The target is the trehalose/maltose import ATP-binding protein MalK from Methanomicrobiales.

Target sequence: MSPMLILEAEHISKSYGKFAALNDFSLEIAAGETVGLTGLSGSGKSTCARILAGLERPNTGVVRYAGKELTGPNPMIQMIFQDPAGSFNPVRTIYQSLSAVLSLQGVPKPEHRDVLSDHFQNAGLQTDILSRYPDQISGGQAQRVAIVRGMLVCPKVMILDDPTSALDVSVQAQILHLLKDIQKENGMSYVFISHDPSVVEFMADRVIRL

Starting minibinder sequence: MARVIKKKGNRLIVEIEKGEFPADFPFEQYPGIEEVVMHINGYYWLFIVRDGKISAFFPIPEEEVDK

Predicted structure:
């Protein structure tokens, strides 16, 4: 039986001037799979992440989501960046930031608080965080909120670009377990990038070295 | 082709010809801008920009574009 491929990179190359970030690289991701990307600093991991998310075009080759060429951002593919502080508009409360995404999903505003409270409970967040601004929460709380925001888009793929590197070790472990729980409950596919081989081995079903 | 059609505080609203994402959009040429909204393939995308780089992105409803 052929695996059902949800995200594919077919012979992608990317250069910045004379620096070849990716050279004829291919990647296939099955539905429900976690693929880990590892390699030395500067080996093209973040470039690959951005190309898979539709934020950069490869110089050659193609990316496909569910068999269709990816030419830009797609709501089925969400990305979690490594710096949680940079992921939010500082003049909006957490509620305001997440409520906008629920409105896009057609959730009536009177239901927003209850829906967000359920997501926060599952993410290990206290609901009083909803009334706070980004500078009033910890980096670990901010990353959990960013993960919730990505989930509210209802994606099939999350690209996780070194998502715990800015966090203390104990908070890192908690974030990794949260991501495992989300995948188990939703059948999410992950592209997981980390500079730490032990973290990649913990998260990934298989590992690709760049 | 990408065209800035409105600047509201630190947010740019950008119109995209053909709905194709402009991967080479020069975020760094707009100092003081922290957010960019683009209408791409039927969605309004909010890009959070820090130091000329995308640091988050997610879709938003049309009524949030001018906020």
């Amino acid at each position: 039986m052929s695996p059902m491929l949800i995200l594919e990179a077919e012979h992608i190359s990317k250069s910045y001037g004379k620096f070849a970030a990716l050279n004829d690289f291919s990647l296939e991701i099955a539905a429900g799979e976690t693929v880990g990307l590892t390699g030395l600093s500067g080996s093209g991991k973040s470039t690959c992440a951005r190309i898979l998310a539709g934020l950069e075009r490869p110089n050659t080759g193609v990316v496909r989501y569910a068999g269709k060429e990816l030419t830009g951002p797609n709501p089925m593919i969400q990305m979690i960046f490594q710096d949680p502080a940079g992921s939010f508009n500082p003049v909006r409360t957490i509620y305001q930031s997440l409520s906008a995404v629920l409105s896009l999903q057609g959730v009536p505003k009177p239901e927003h608080r209850d829906v967000l409270s359920d997501h926060f409970q599952n993410a290990g967040l206290q609901t009083d965080i909803l009334s706070r601004y980004p500078d009033q929460i910890s980096g670990g709380q901010a990353q959990r909120v960013a993960i919730v925001r990505g989930m509210l888009v209802c994606p099939k793929v999350m690209i996780l670009d070194d998502p715990t590197s800015a966090l203390d070790v104990s908070v890192q472990a908690q974030i990794l377990h949260l991501l495992k729980d989300i995948q188990k409950e939703n059948g999410m596919s992950y592209v997981f990038i980390s500079h730490d081989p032990s973290v990649v081995e913990f998260m990934a079903d298989r590992v690709i070295r760049l | 082709m990408a065209r800035v059609i409105k600047k509201k505080g630190n947010r740019l609203i950008v119109e995209i010809e053909k709905g194709e994402f402009p991967a080479d959009f020069p975020f760094e040429q707009y100092p003081g801008i922290e957010e960019v909204v683009m209408h791409i393939n039927g969605y309004y995308w909010l890009f959070i920009v820090r130091d000329g780089k995308i640091s988050a992105f997610f879709p938003i409803p049309e009524e949030e574009v001018d906020k």

All structures and binding effects described here were computed, and would take experiments to confirm.

## Design 1: P61E

P61E left predicted binding about the same as in the starting design. Binder Pro61, in a loop, had rested against the target's helical residues Ala100 and Leu104. Glutamate kept Leu104 and traded Ala100 for Ser103, while elsewhere binder Glu35 formed a salt bridge with target Arg92. The proline ring appeared dispensable, and the starting design remained the current lead.

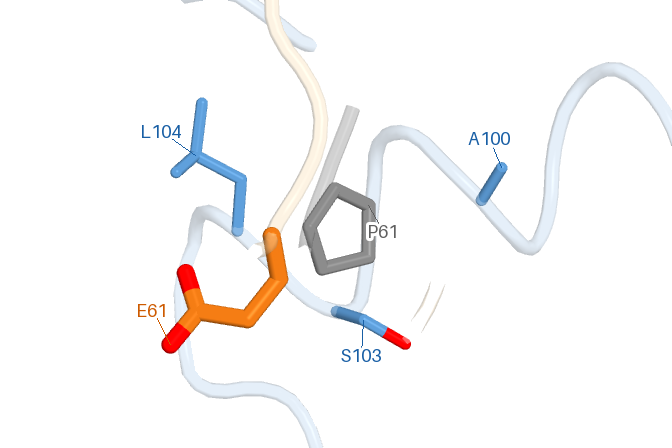
Close-up of P61E near target Ala100, Ser103 and Leu104, with the old side chain gray, the new one orange and target residues blue. These views use one predicted model apiece and draw its polar contacts as dashes; only those that persist from model to model count as bonds in the text.

## Design 2: F58L

With F58L, predicted binding hardly moved. Phe58, on the binder's fifth strand, had packed against target Val101 and Arg149, and the smaller leucine reached only Arg149. A nonpolar side chain without a ring seemed sufficient, but offered no reason to replace the phenylalanine.

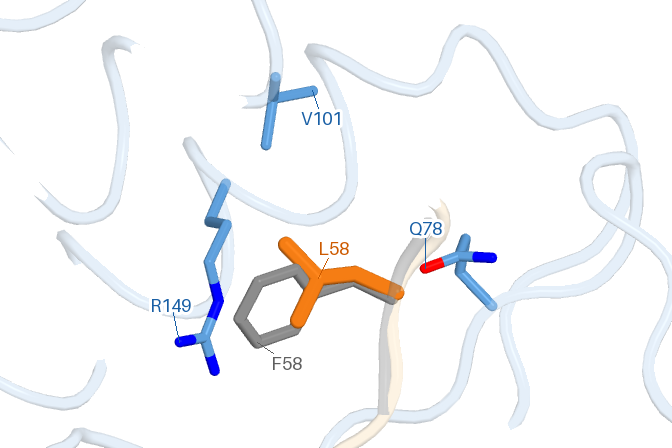
F58L beside target Gln78, Val101 and Arg149.

## Design 3: S55Q

S55Q made no appreciable difference to predicted binding. Ser55, also on the binder's fifth strand, had hydrogen-bonded to the backbone of target Gly86. The longer glutamine lay against that glycine instead, suggesting that the hydrogen bond was replaceable. The edit was not kept.

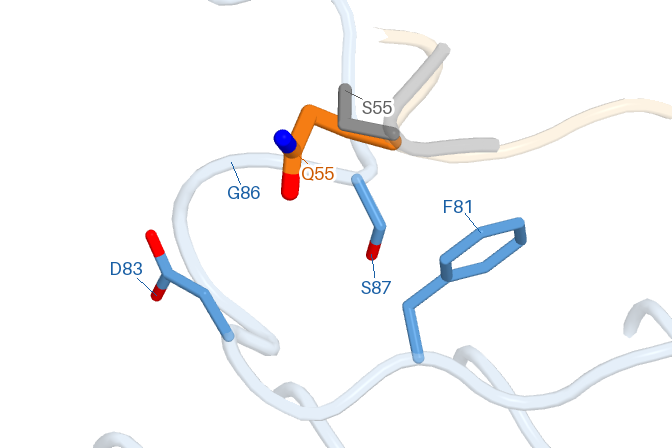
S55Q with target Phe81, Asp83, Gly86 and Ser87.

## Design 4: A56P

Predicted binding was weaker with A56P, and the edit was dropped. Binder Ala56 had sat against target Ser87. Proline kept that contact and added target Phe81, while binder Pro61 lost touch with target Ala100. These shifts did not clearly explain the decline. Proline lacks an amide hydrogen and restricts the backbone, so it may have strained the fifth strand, which carried much of the interface.

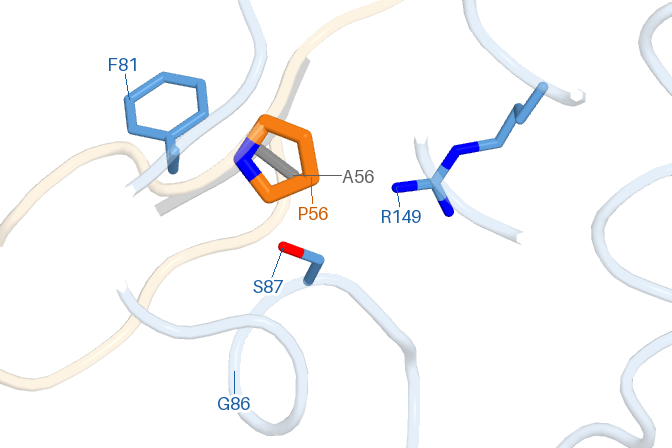
A56P among target Phe81, Gly86, Ser87 and Arg149.

## Design 5: S55L

S55L gave much the same predicted binding as the current lead. Leucine gave up serine's hydrogen bond and packed against target Gly86 and Ser87, and binder Arg50 picked up a bond to the Gly86 backbone. Binder Ile48 and Ala56 lost their contacts with target Phe88 and Ser87, respectively. Position 55 had thus tolerated larger residues, polar or nonpolar, without benefit, and serine stayed.

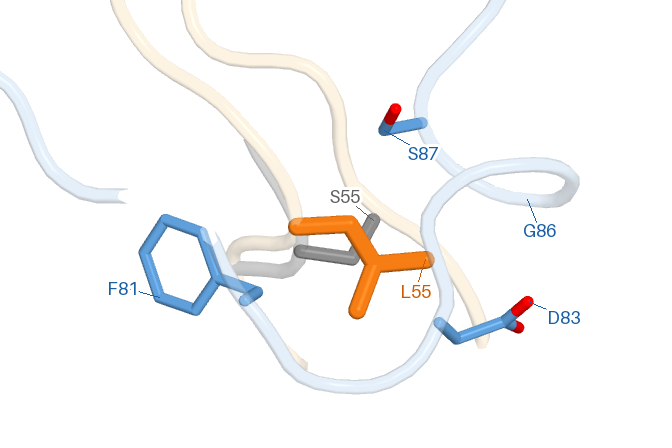
S55L alongside target Phe81, Asp83, Gly86 and Ser87.

## Design 6: Y43R

After Y43R, predicted binding was essentially unchanged. Tyr43, on the binder's fourth strand, had leaned on Pro75 in a target loop, and arginine did likewise. Its long aliphatic stem could plausibly cover the proline much as the aromatic ring had. The current lead kept its tyrosine.

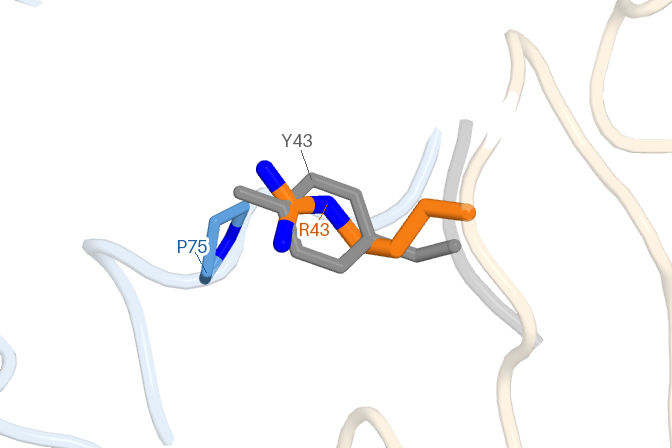
Y43R next to target Pro75.

## Design 7: R50K

R50K made predicted binding stronger, and this design became the current lead. Arg50, on the binder's fourth strand, had hydrogen-bonded to the backbone of target Phe88. Lysine preserved that bond and also packed against target Gly86. Elsewhere, binder Asn10 gained a hydrogen bond to target Asn89, Glu34 settled against the same residue, and Glu35 formed a salt bridge with target Arg92.

Lysine retains the positive charge with a smaller tip, which may have let this part of the binder seat more closely. The salt bridge alone was an unlikely explanation, since it had also appeared with P61E, A56P and Y43R without any improvement.

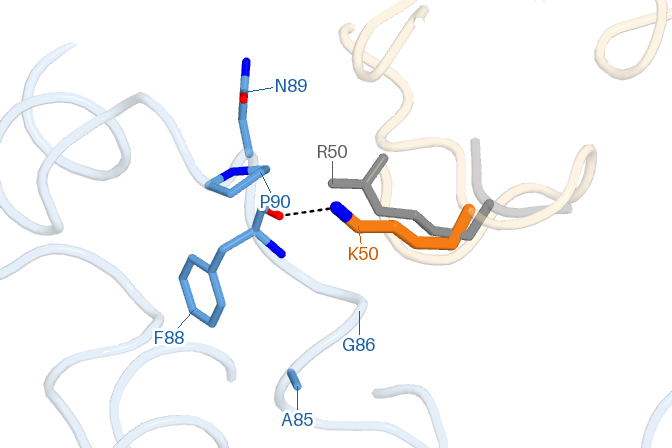
R50K with target Ala85, Gly86, Phe88, Asn89 and Pro90.

## Design 8: A23S

Adding A23S to the current lead gave stronger predicted binding, so both edits were carried forward. Ala23, in a binder loop, had only grazed the target loop running from Leu55 to Arg57. Serine hydrogen-bonded to the target's Leu55 backbone through both its hydroxyl and its own main chain, and packed against Glu56.

Nearby, the backbone of binder Gly19 bonded to target Arg57. Binder Phe21 gained contact with target Gly54 and Glu56, although it and Phe47 left target Pro73, and the Asn10 bond to target Asn89 disappeared. A small hydroxyl suits exposed backbone, and here it probably fastened the binder's loop to the target's.

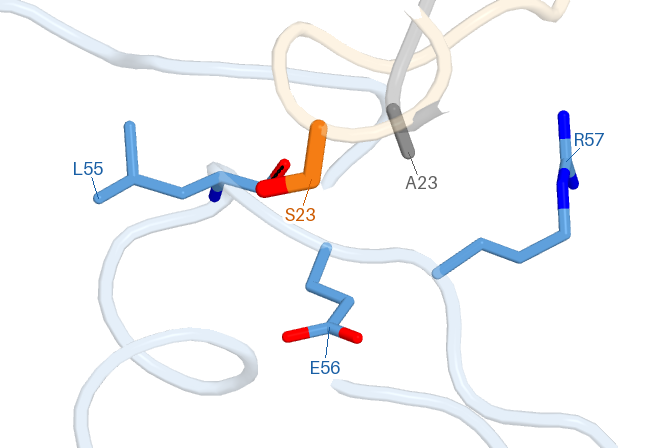
A23S beside target Leu55, Glu56 and Arg57.

## Design 9: N41S

Predicted binding held level with N41S. The binder's loop residue Asn41 had hydrogen-bonded to target Thr71, which the shorter serine scarcely reached. Binder Phe57 also lost contact with target Pro73. The hydrogen bond seemed to contribute little, perhaps because water could serve either partner about as well. Asparagine was retained.

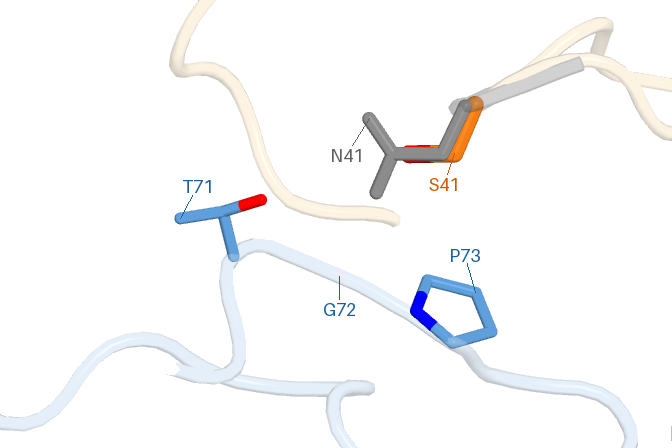
N41S near target Thr71, Gly72 and Pro73.

## Design 10: E20A

E20A had no notable effect on predicted binding and was not adopted. Glu20, in a binder loop, had only brushed target Arg57, and the same was true of alanine. Although the opposite charges were close, they had not formed a steady salt bridge, so there was presumably little to lose.

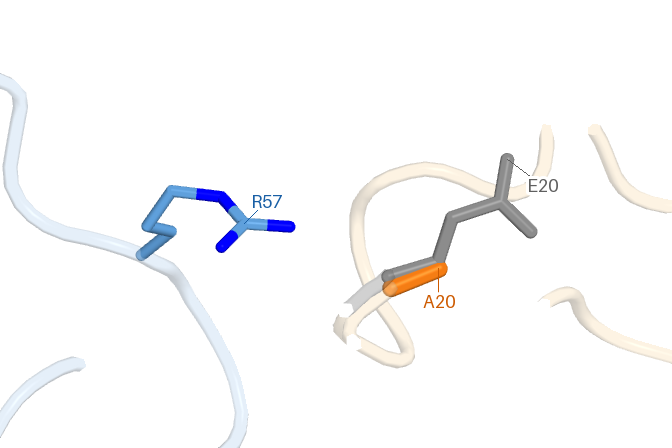
E20A next to target Arg57.

## Design 11: I48H

For I48H, predicted binding was comparable to that of the current lead. Ile48, on the binder's fourth strand, had packed against target Ser87 and Phe88. Histidine kept both, reached Asn89 and hydrogen-bonded to the Ser87 backbone.

The surrounding charges changed partners. Binder Lys50 left target Gly86 for a salt bridge with Asp83, and binder Glu64 replaced Glu35 at target Arg92. The gains and losses may have cancelled, and isoleucine stayed.

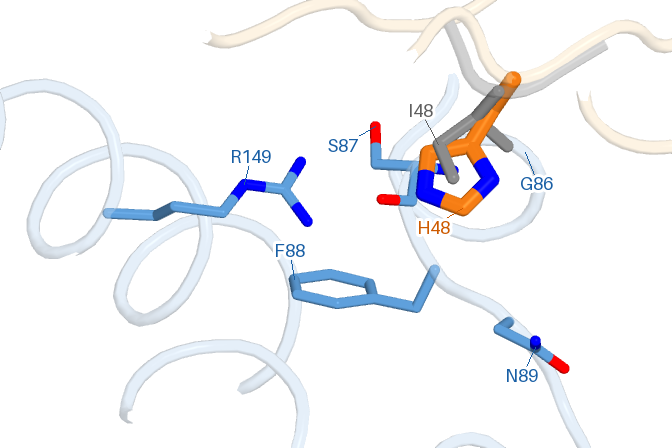
I48H among target Gly86, Ser87, Phe88, Asn89 and Arg149.

## Design 12: F21L

F21L neither strengthened nor weakened predicted binding appreciably. Binder Phe21 had spread across two target loop segments, Gly54 to Arg57 and Thr71 to Gly72. Leucine touched only Leu55, Glu56 and Arg57. The ring's wider reach appeared unnecessary for this patch, but the edit brought no gain and was set aside.

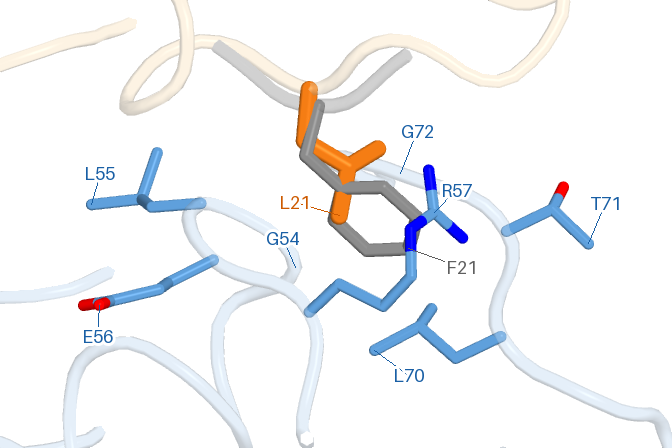
F21L against target Gly54 to Arg57 and Leu70 to Gly72.

## Design 13: F21R

With F21R, predicted binding stayed close to that of the current lead, which kept Phe21. Arginine covered most of the phenylalanine's footprint and hydrogen-bonded to the backbones of target Glu56, Leu70 and Thr71. It also brought a positive charge close to target Arg57, which may have offset those bonds. Phenylalanine, leucine and arginine all lay along target Leu55 to Arg57, suggesting that this shared packing mattered more than the side chain's particular chemistry.

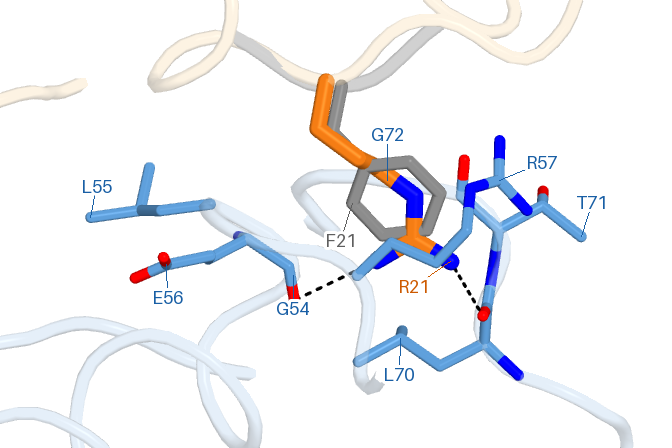
F21R against target Gly54 to Arg57 and Leu70 to Gly72.

## Design 14: E64Y

E64Y weakened predicted binding and was discarded. Glu64, in the binder's C-terminal loop, had packed against target Ala100, and so did tyrosine. Binder Lys67 moved away from the like charge of target Lys109, so the contacts offered no obvious cause. Glutamate had paired with target Arg92 in some earlier designs, though not in the current lead. Its negative charge may still have suited the neighborhood of Arg92 and Lys109 better than a bulky neutral ring.

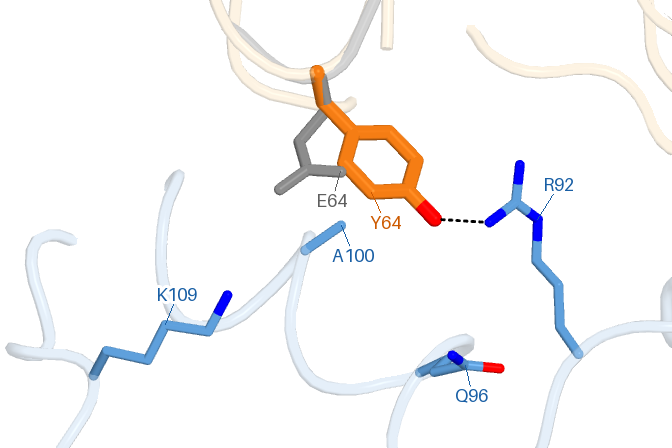
E64Y with target Arg92, Gln96, Ala100 and Lys109.

## Design 15: E35D

Predicted binding was little changed by E35D. Glu35, on the binder's third strand, had packed against and hydrogen-bonded to target Asn89 while forming a salt bridge with Arg92. The shorter aspartate held only the hydrogen bond. Meanwhile, binder Ile48 reached target Asn89, and binder Lys50 exchanged target Gly86 for a salt bridge with Asp83. The link to Arg92 again looked optional, and the edit was not taken forward.

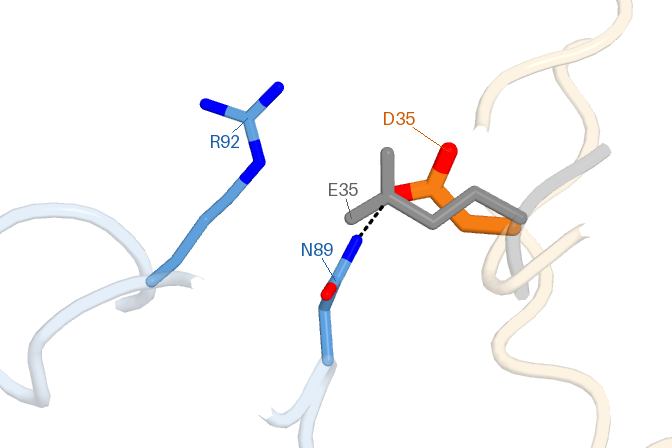
E35D beside target Asn89 and Arg92.

## Design 16: R11L

R11L left predicted binding roughly where it was, and the current lead stood. Arg11, on the binder's second strand, had sat near the like charge of target Arg92. Leucine removed that pairing but made no lasting target contact, while binder Ile60 gained contact with target Ala100. Any repulsion between the flexible arginines had probably been mild.

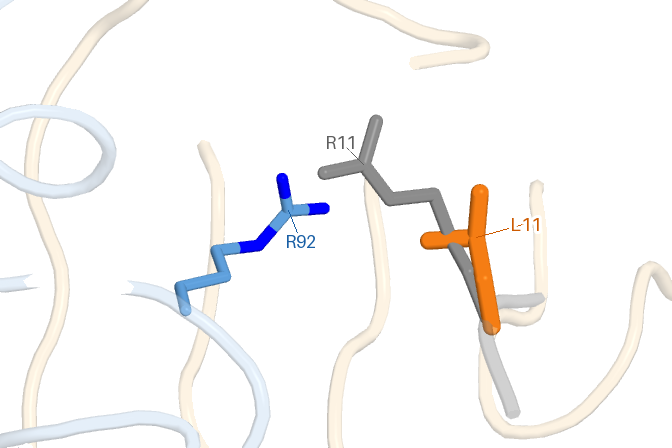
R11L near target Arg92.

## What the target wants from a binder

The best design combined R50K and A23S. Its predicted binding was much stronger than that of the starting design, and its interface was modelled with confidence.

Final sequence: MARVIKKKGNRLIVEIEKGEFPSDFPFEQYPGIEEVVMHINGYYWLFIVKDGKISAFFPIPEEEVDK

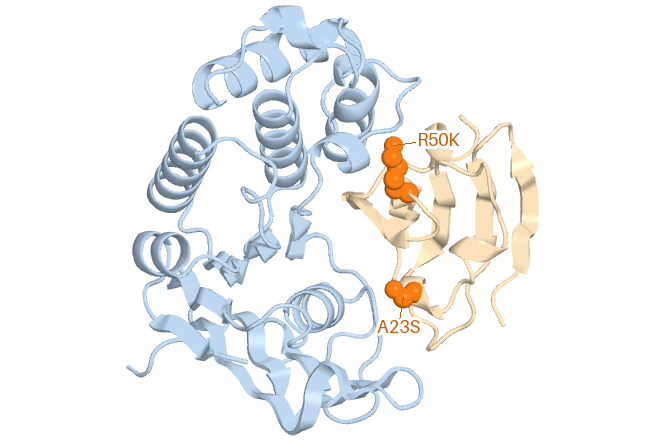
The whole final complex, with the target pale blue, the binder pale orange and the side chains that differ from the start as orange spheres.

The modelled interface rested on a largely nonpolar face. Binder Phe47, Ile54 and Phe57 gathered around target Leu55, with Phe57 also reaching Ala53, Pro73, Met79 and Phe81. Binder Ile40 and Trp45 covered the target's Pro73 to Pro75 loop, and Phe58 and Pro59 met the helical residues Val101, Leu104, Arg149 and Val153. Of these binder positions only 58 was varied, so the case for keeping them hydrophobic came mainly from their contacts.

Around that face, the predictions favored a good fit to the target's backbone: serine at binder position 23 to hydrogen-bond with target Leu55, and lysine over arginine at position 50, beside target Gly86. They favored avoiding proline at strand position 56 and keeping glutamate over tyrosine at position 64. Positions 11, 20, 21, 35, 41, 43, 48, 55, 58 and 61 accepted the substitutions tried. At those sites, neither added hydrogen bonds nor removal of a like charge was enough to strengthen predicted binding.